Tuning a minibinder against a PTS EIIA domain

The target was a PTS EIIA type-2 domain-containing protein from Veillonella, and the sequence used may be just one domain of it.

Target sequence: MKITDLLKPQSILLNASPTNKADAIYTLGDLMDKGGNLSDKAEYLEAVFAREESGSTGLGDGIATPHAKSAGVKEAGLAAMVVPNGVDFEALDGQPSRLFFMIAAPEGAAIM

The binder was an 80-residue miniprotein that approached the target mainly through its strands and loops.

Starting binder: DPITIRRIRSRERNGNTYSVYRLADEDDGSSALALVERAPDGRIALVAFLFAPEITDEQFDDLIDEHERDPNRLRLLYRQ

This is the structural model for those sequences.
């Protein structure tokens, strides 16, 4: 799997203004879905929200990497979003998050 | 996680900080670069996204120059 295969132009949004953490995740979910990577967007996003509950993927320095493995992902994908003014993503360093890379992966092939 | 993100380069220019982040797939070794501008007030812009494992100092400077001339354009660069 190559990163160049993961990030498609339609999954990039350079001037987003989500109002809160959930809105940011939903916006990224829409971008991911435009890439054709999801068989079930709602199922994937449920997994992303569940992952966030175990610890913020707002890594600090304005960067966040919301992600999940899910049965709702048919093909691994990457979405990118820029929020120039920042949104509170509950980042570990307490700063607003402004650059997002959302990562979607299918559940492990060895288990299926 | 199959993808990691690391900052590999930084420089300051005209009061802004420009950083190169490597996004790497640790399973197959493929990577991409994100060139990011940070303003002193904390605002971030994505200057370029490069589908390449490395960036030269000249490419770094050229991309910053192009961004300063046209800040609203993302540059997606593919290696040949």

The site on the target ran from the N-terminal Lys2, Ile3, Thr4 and Leu7, across hydrophobic residues including Ile12, Leu14, Val82, Leu99 and Phe101, to loops carrying Asp61 and Arg98. All structures and binding effects described here were computed, not measured.

Round 1 tried V36A in the binder's third strand, where Val36 only grazed the target's Leu99. Predicted binding was reduced. Alanine kept the faint contact, but the binder's Phe49 lost its packing against the target's Phe101. The valine may have helped position its neighbors.

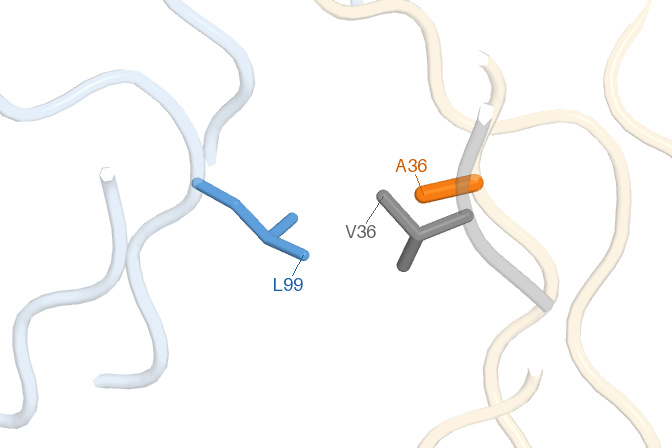
V36A beside the target's Leu99, with the old side chain gray, the new one orange and target residues blue. Each close-up shows one of several predicted models, with close polar atoms joined by dashes; the description keeps to bonds found in a majority of the models.

Round 2 combined G42A, L74T and Y78F. Gly42 made a backbone hydrogen bond to the target's Arg98, the loop residue Leu74 lay against the target's Ile12 and Leu14, and Tyr78 had no lasting contact. The modelled interface deteriorated. The hydrogen bond survived, but Thr74 reached only Leu14. Lost hydrophobic cover is a plausible cause, though no mutation was tested alone.

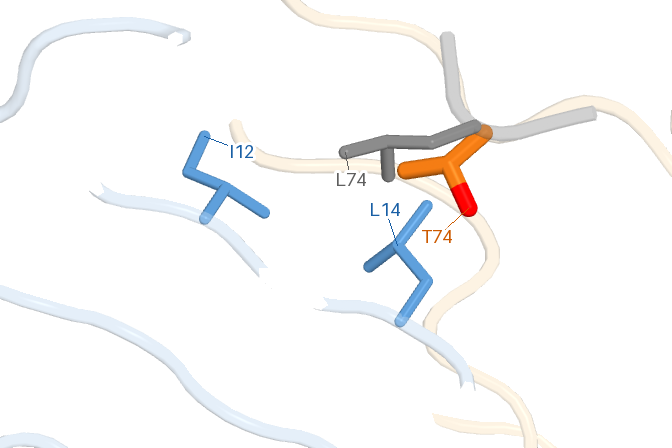
L74T with the target's Ile12 and Leu14.

In round 3, I44L changed a fourth-strand residue that rested on the target's Arg98. It was predicted to be harmful. Leucine touched the same arginine, so the contacts left the result unexplained.

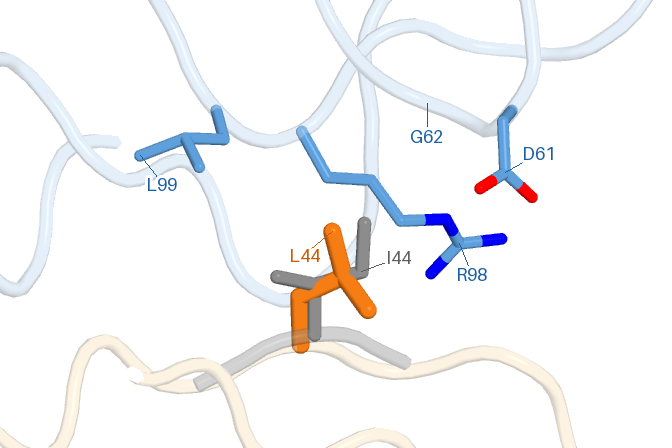
I44L among the target's Asp61, Gly62, Arg98 and Leu99.

Round 4 made Y21I in the second strand, where the tyrosine hydrogen-bonded to the target's Asp61 and leaned on its Ile63. This was predicted to impair binding, and the binder could not be placed reliably. Isoleucine lacks both the ring and the hydroxyl, and either could have mattered.

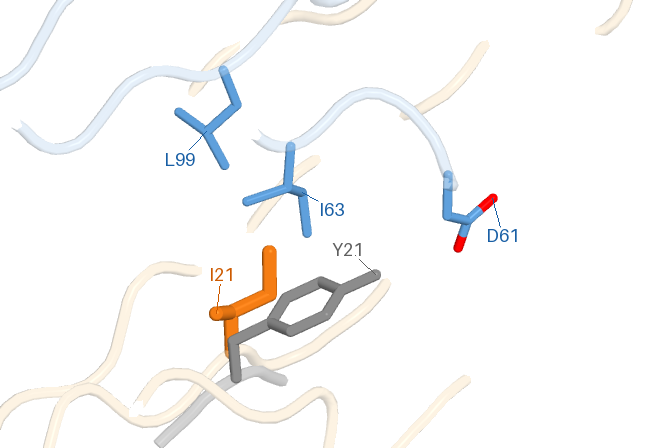
Y21I near the target's Asp61, Ile63 and Leu99.

Round 5 brought S30D to the third strand. Ser30 touched the target's Lys2 and hydrogen-bonded to the backbone of its Ile3. Predicted binding was essentially unchanged. Aspartate kept both contacts, suggesting that either small polar side chain could serve. The starting design remained the current lead.

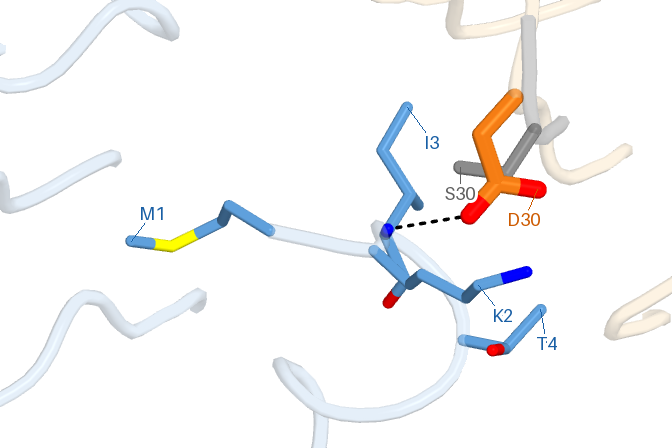
S30D by the target's Met1, Lys2, Ile3 and Thr4.

Round 6 tested L23Y, at a second-strand leucine that sat against the target's Phe101. It was predicted to destabilize the complex severely, and no trustworthy pose emerged. A bulky ring with a polar tip probably fitted this hydrophobic spot poorly.

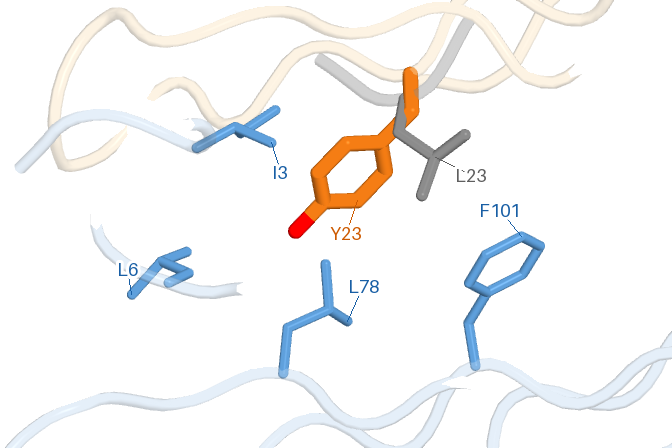
L23Y laid onto the earlier design's pose, with the target's Ile3, Leu6, Leu78 and Phe101.

Round 7 introduced A32M in the third strand, where alanine scarcely reached the target's Ile3. The modelled interface improved greatly, making this the current lead. Met32 packed against that isoleucine, while the binder's Phe49 gained the target's Ile12 and Ala80, and its Asp27 met the target's Ala110. The long, flexible side chain likely filled empty hydrophobic space and helped the sheet settle.

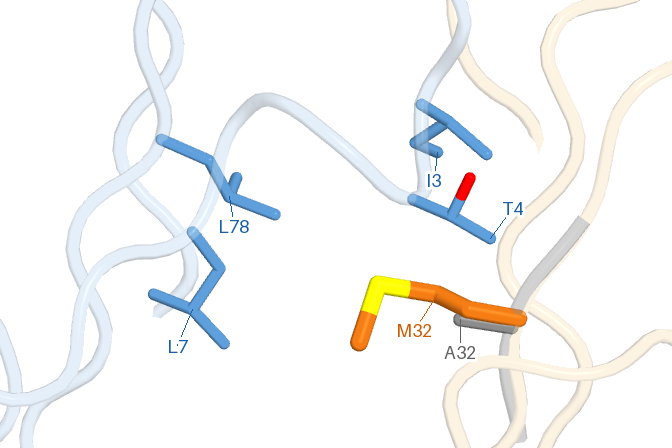
A32M with the target's Ile3, Thr4, Leu7 and Leu78.

Round 8 grouped P2F, D41S and I44M. On the target, Pro2 touched Ile111 and Met112, Asp41 brushed Arg98, and Ile44 rested on that same arginine. Together the mutations were predicted to be harmful. Phe2 kept proline's partners, Ser41 had no steady contact, and Met44 added the target's Leu99 and a backbone hydrogen bond with its Pro84. The binder's Arg38 also came near the like-charged Arg98. The loss could not be assigned to any one mutation.

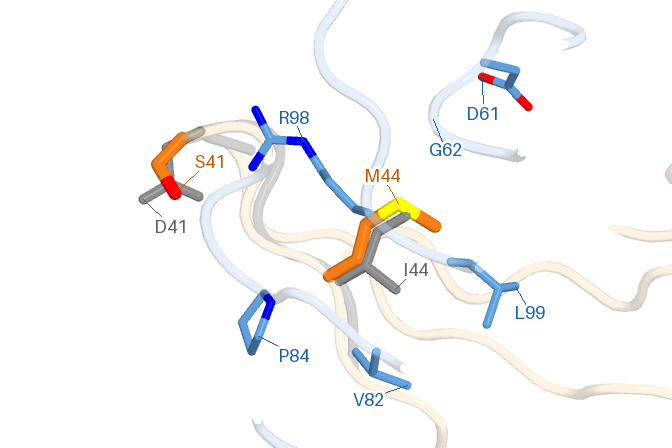
I44M and D41S near the target's Val82, Pro84, Arg98 and Leu99.

Round 9 applied L23V, R43P and F51I. Leu23 contacted the target's Phe101, Arg43 in the fourth strand hydrogen-bonded to its Asn85, and the loop residue Phe51 covered its Thr4 and Leu7. Predicted binding was sharply reduced, with no dependable pose. Proline removes a backbone hydrogen-bond donor and often disrupts strands, while the other mutations shrank hydrophobic side chains. Any of them could have contributed.

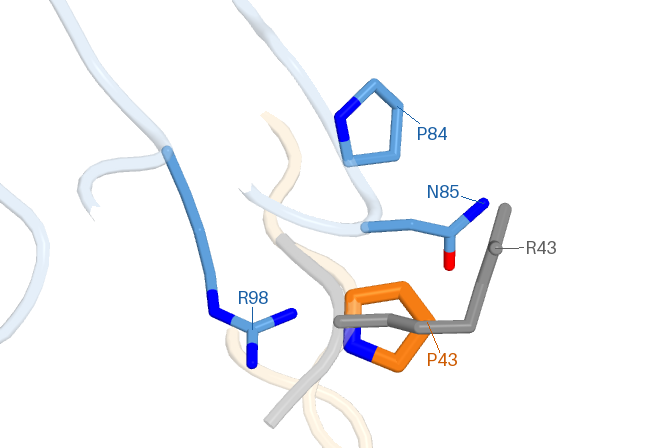
R43P beside the target's Pro84, Asn85 and Arg98.

Round 10 put together S31A, V36A and L76M. Ser31 skimmed the target's Ile3 and Thr4, Val36 grazed its Leu99, and Leu76 in the fifth strand touched its Pro9. The set was predicted to stabilize the complex and became the current lead. Both alanines kept their light contacts, while Met76 spanned Pro9 and the target's Ile12. The binder's Tyr21 also gained Leu99, and its Ile44 made a backbone hydrogen bond with the target's Pro84. Methionine's reach may have helped, but it was not isolated. V36A, unfavorable alone earlier, was carried along in this new setting.

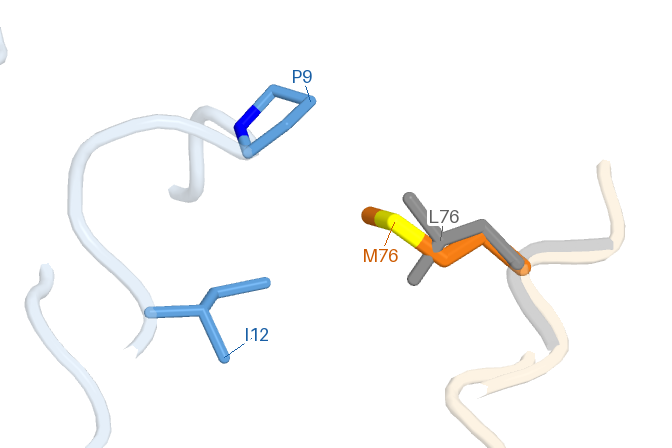
L76M with the target's Pro9 and Ile12.

In round 11, R7G replaced a first-strand arginine that formed a salt bridge with the target's Asp61. It was predicted to impair binding. Glycine made no lasting contact, so the lost charge pair was the likely cost, perhaps along with a floppier strand.

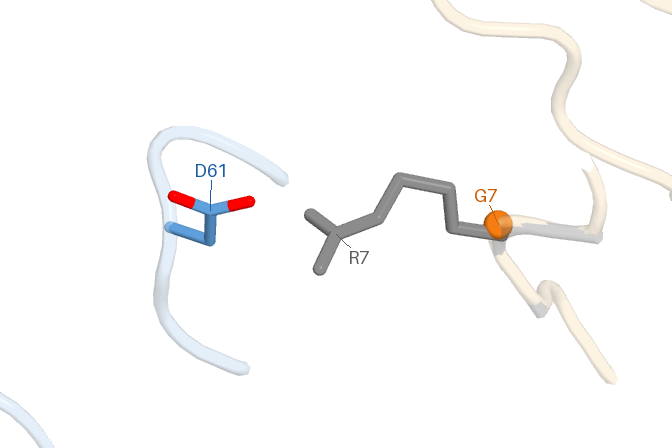
R7G opposite the target's Asp61.

Round 12 tried I44M by itself. Ile44 then lay on the target's Arg98 and shared a backbone hydrogen bond with its Pro84. Predicted binding was improved, and the variant became the current lead. Met44 retained both contacts and added the target's Leu99, probably because an unbranched chain could reach where isoleucine and leucine had not. This suggested that round 8 had suffered from its other mutations, although the background differed too.

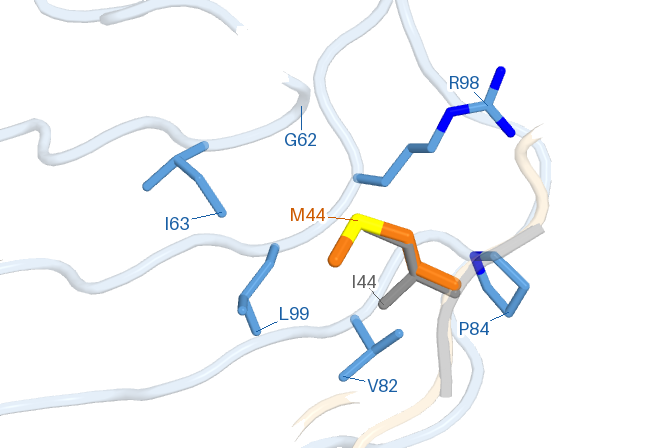
I44M among the target's Ile63, Val82, Pro84, Arg98 and Leu99.

Round 13 combined D28E, R38L and A45H. Asp28 barely met the target's Met1 and Lys2, and Ala45 barely met its Val82. Arg38, in the third strand, made a salt bridge and a hydrogen bond with the target's Asp61, though it lay near Arg98. The modelled interface deteriorated. Glu28 packed against Lys2 and His45 against the target's Pro84, but Leu38 held nothing, and the binder's Arg7 lost its salt bridge too. Leaving Asp61 without either arginine may have outweighed any relief from charge repulsion.

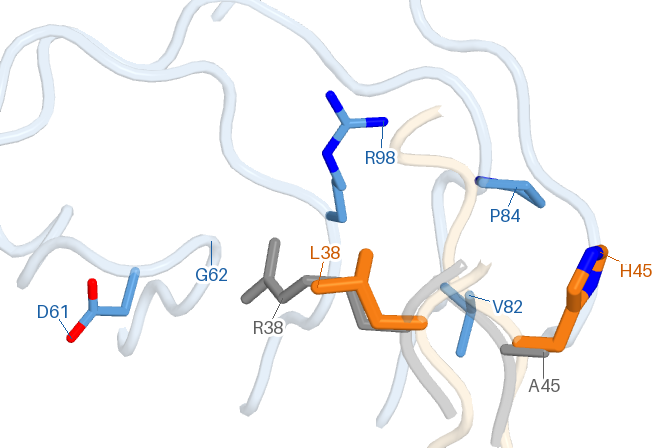
R38L and A45H near the target's Asp61, Val82, Pro84 and Arg98.

Round 14 made I3Y, D41N and M44K. The binder's Ile3 packed in a loop against the target's Ile3 and Ile103, Asp41 brushed the target's Arg98, and Met44 covered Arg98 and Leu99. The trio was predicted to be very harmful. Tyr3 added the target's Leu6, and Asn41 had no steady partner. Lys44 gave up Leu99 and hydrogen-bonded to the backbone of the target's Asp61, a bond the binder's Arg38 lost. Adding positive charge while removing negative charge beside Arg98 could explain it, though the tyrosine could not be ruled out.

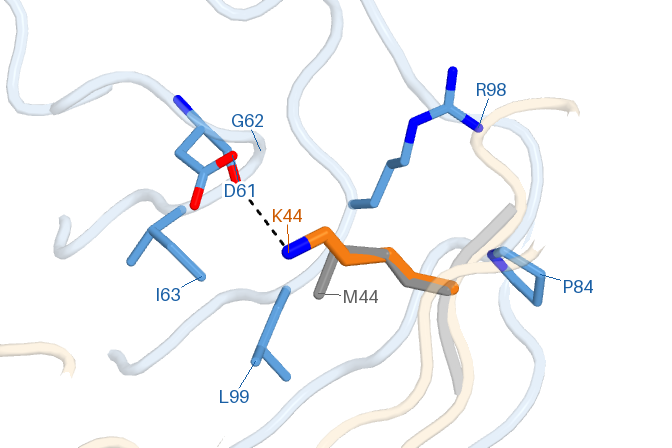
M44K with the target's Asp61, Ile63, Pro84, Arg98 and Leu99.

Round 15 reversed a third-strand charge with E37R, where glutamate had no regular target contact. This was predicted to be harmless but no help, and it was not kept. Arginine found no partner either, suggesting that the position lay outside the interface.

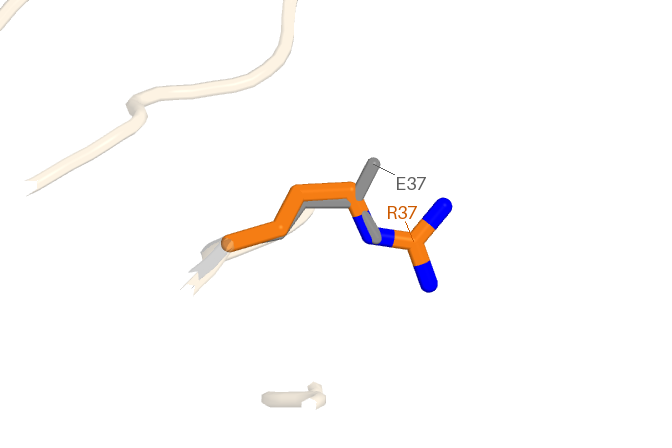
E37R, with no target residue close enough to be drawn.

Round 16 tested F51H, at the phenylalanine covering the target's Thr4 and Leu7. It was predicted to destabilize the complex. Histidine stayed on Thr4 and hydrogen-bonded to its backbone but lost Leu7, while the binder's Met76 lost the target's Pro9. The new bond apparently did not repay the missing hydrophobic packing.

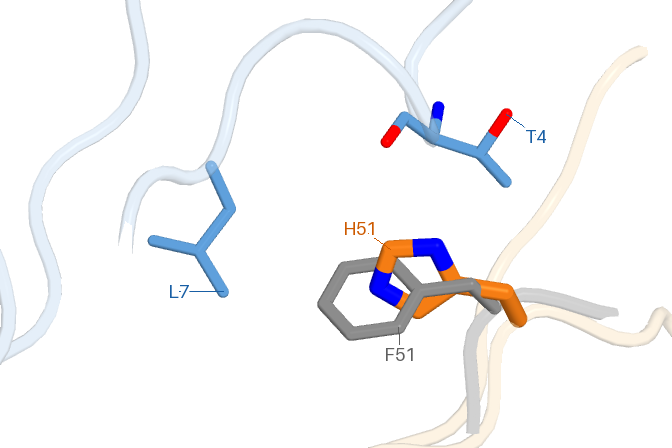
F51H with the target's Thr4 and Leu7.

In round 17, M76T changed the methionine spanning the target's Pro9 and Ile12. Predicted binding was reduced. Threonine held neither, and the binder's Phe49 lost the target's Ala80. The side chain was probably too short and polar for this patch.

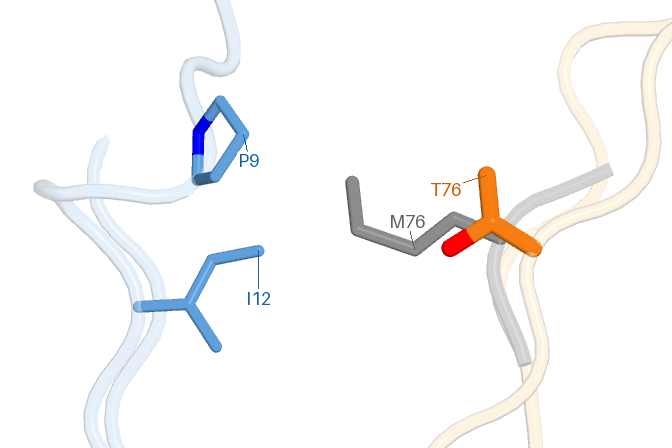
M76T with the target's Pro9 and Ile12.

The best design was the lead from round 12, carrying S31A, A32M, V36A, I44M and L76M. Its interface was modelled with confidence, and it was predicted to bind far better than the start.

Final binder: DPITIRRIRSRERNGNTYSVYRLADEDDGSAMLALAERAPDGRMALVAFLFAPEITDEQFDDLIDEHERDPNRLRMLYRQ

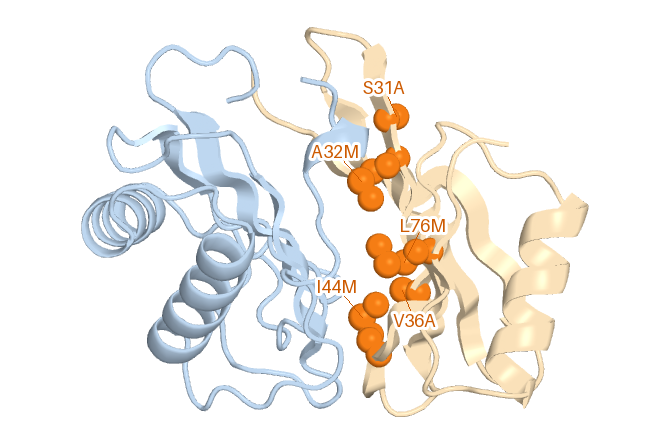
The final complex, with the target pale blue, the binder pale orange and side chains that differ from the start as orange spheres.

Overall, the predictions favored hydrophobic side chains with enough reach: methionine at binder position 32 for the target's Ile3, at 44 for its Arg98 and Leu99, and, less certainly, at 76 for its Pro9 and Ile12. They favored keeping the binder's Leu23 against Phe101, Tyr21 against Ile63 and Leu99, and Phe51 against Thr4 and Leu7. The binder's Leu46, Phe49 and Leu74 completed the hydrophobic face, though none was varied alone. The target's Asp61 was best served by arginine at binder position 7 and probably 38, while position 30 accepted serine or aspartate. The predictions argued against extra bulk at 23, polar replacements at 51 and 76, and, on the evidence of combined mutations only, proline at 43 or lysine at 44.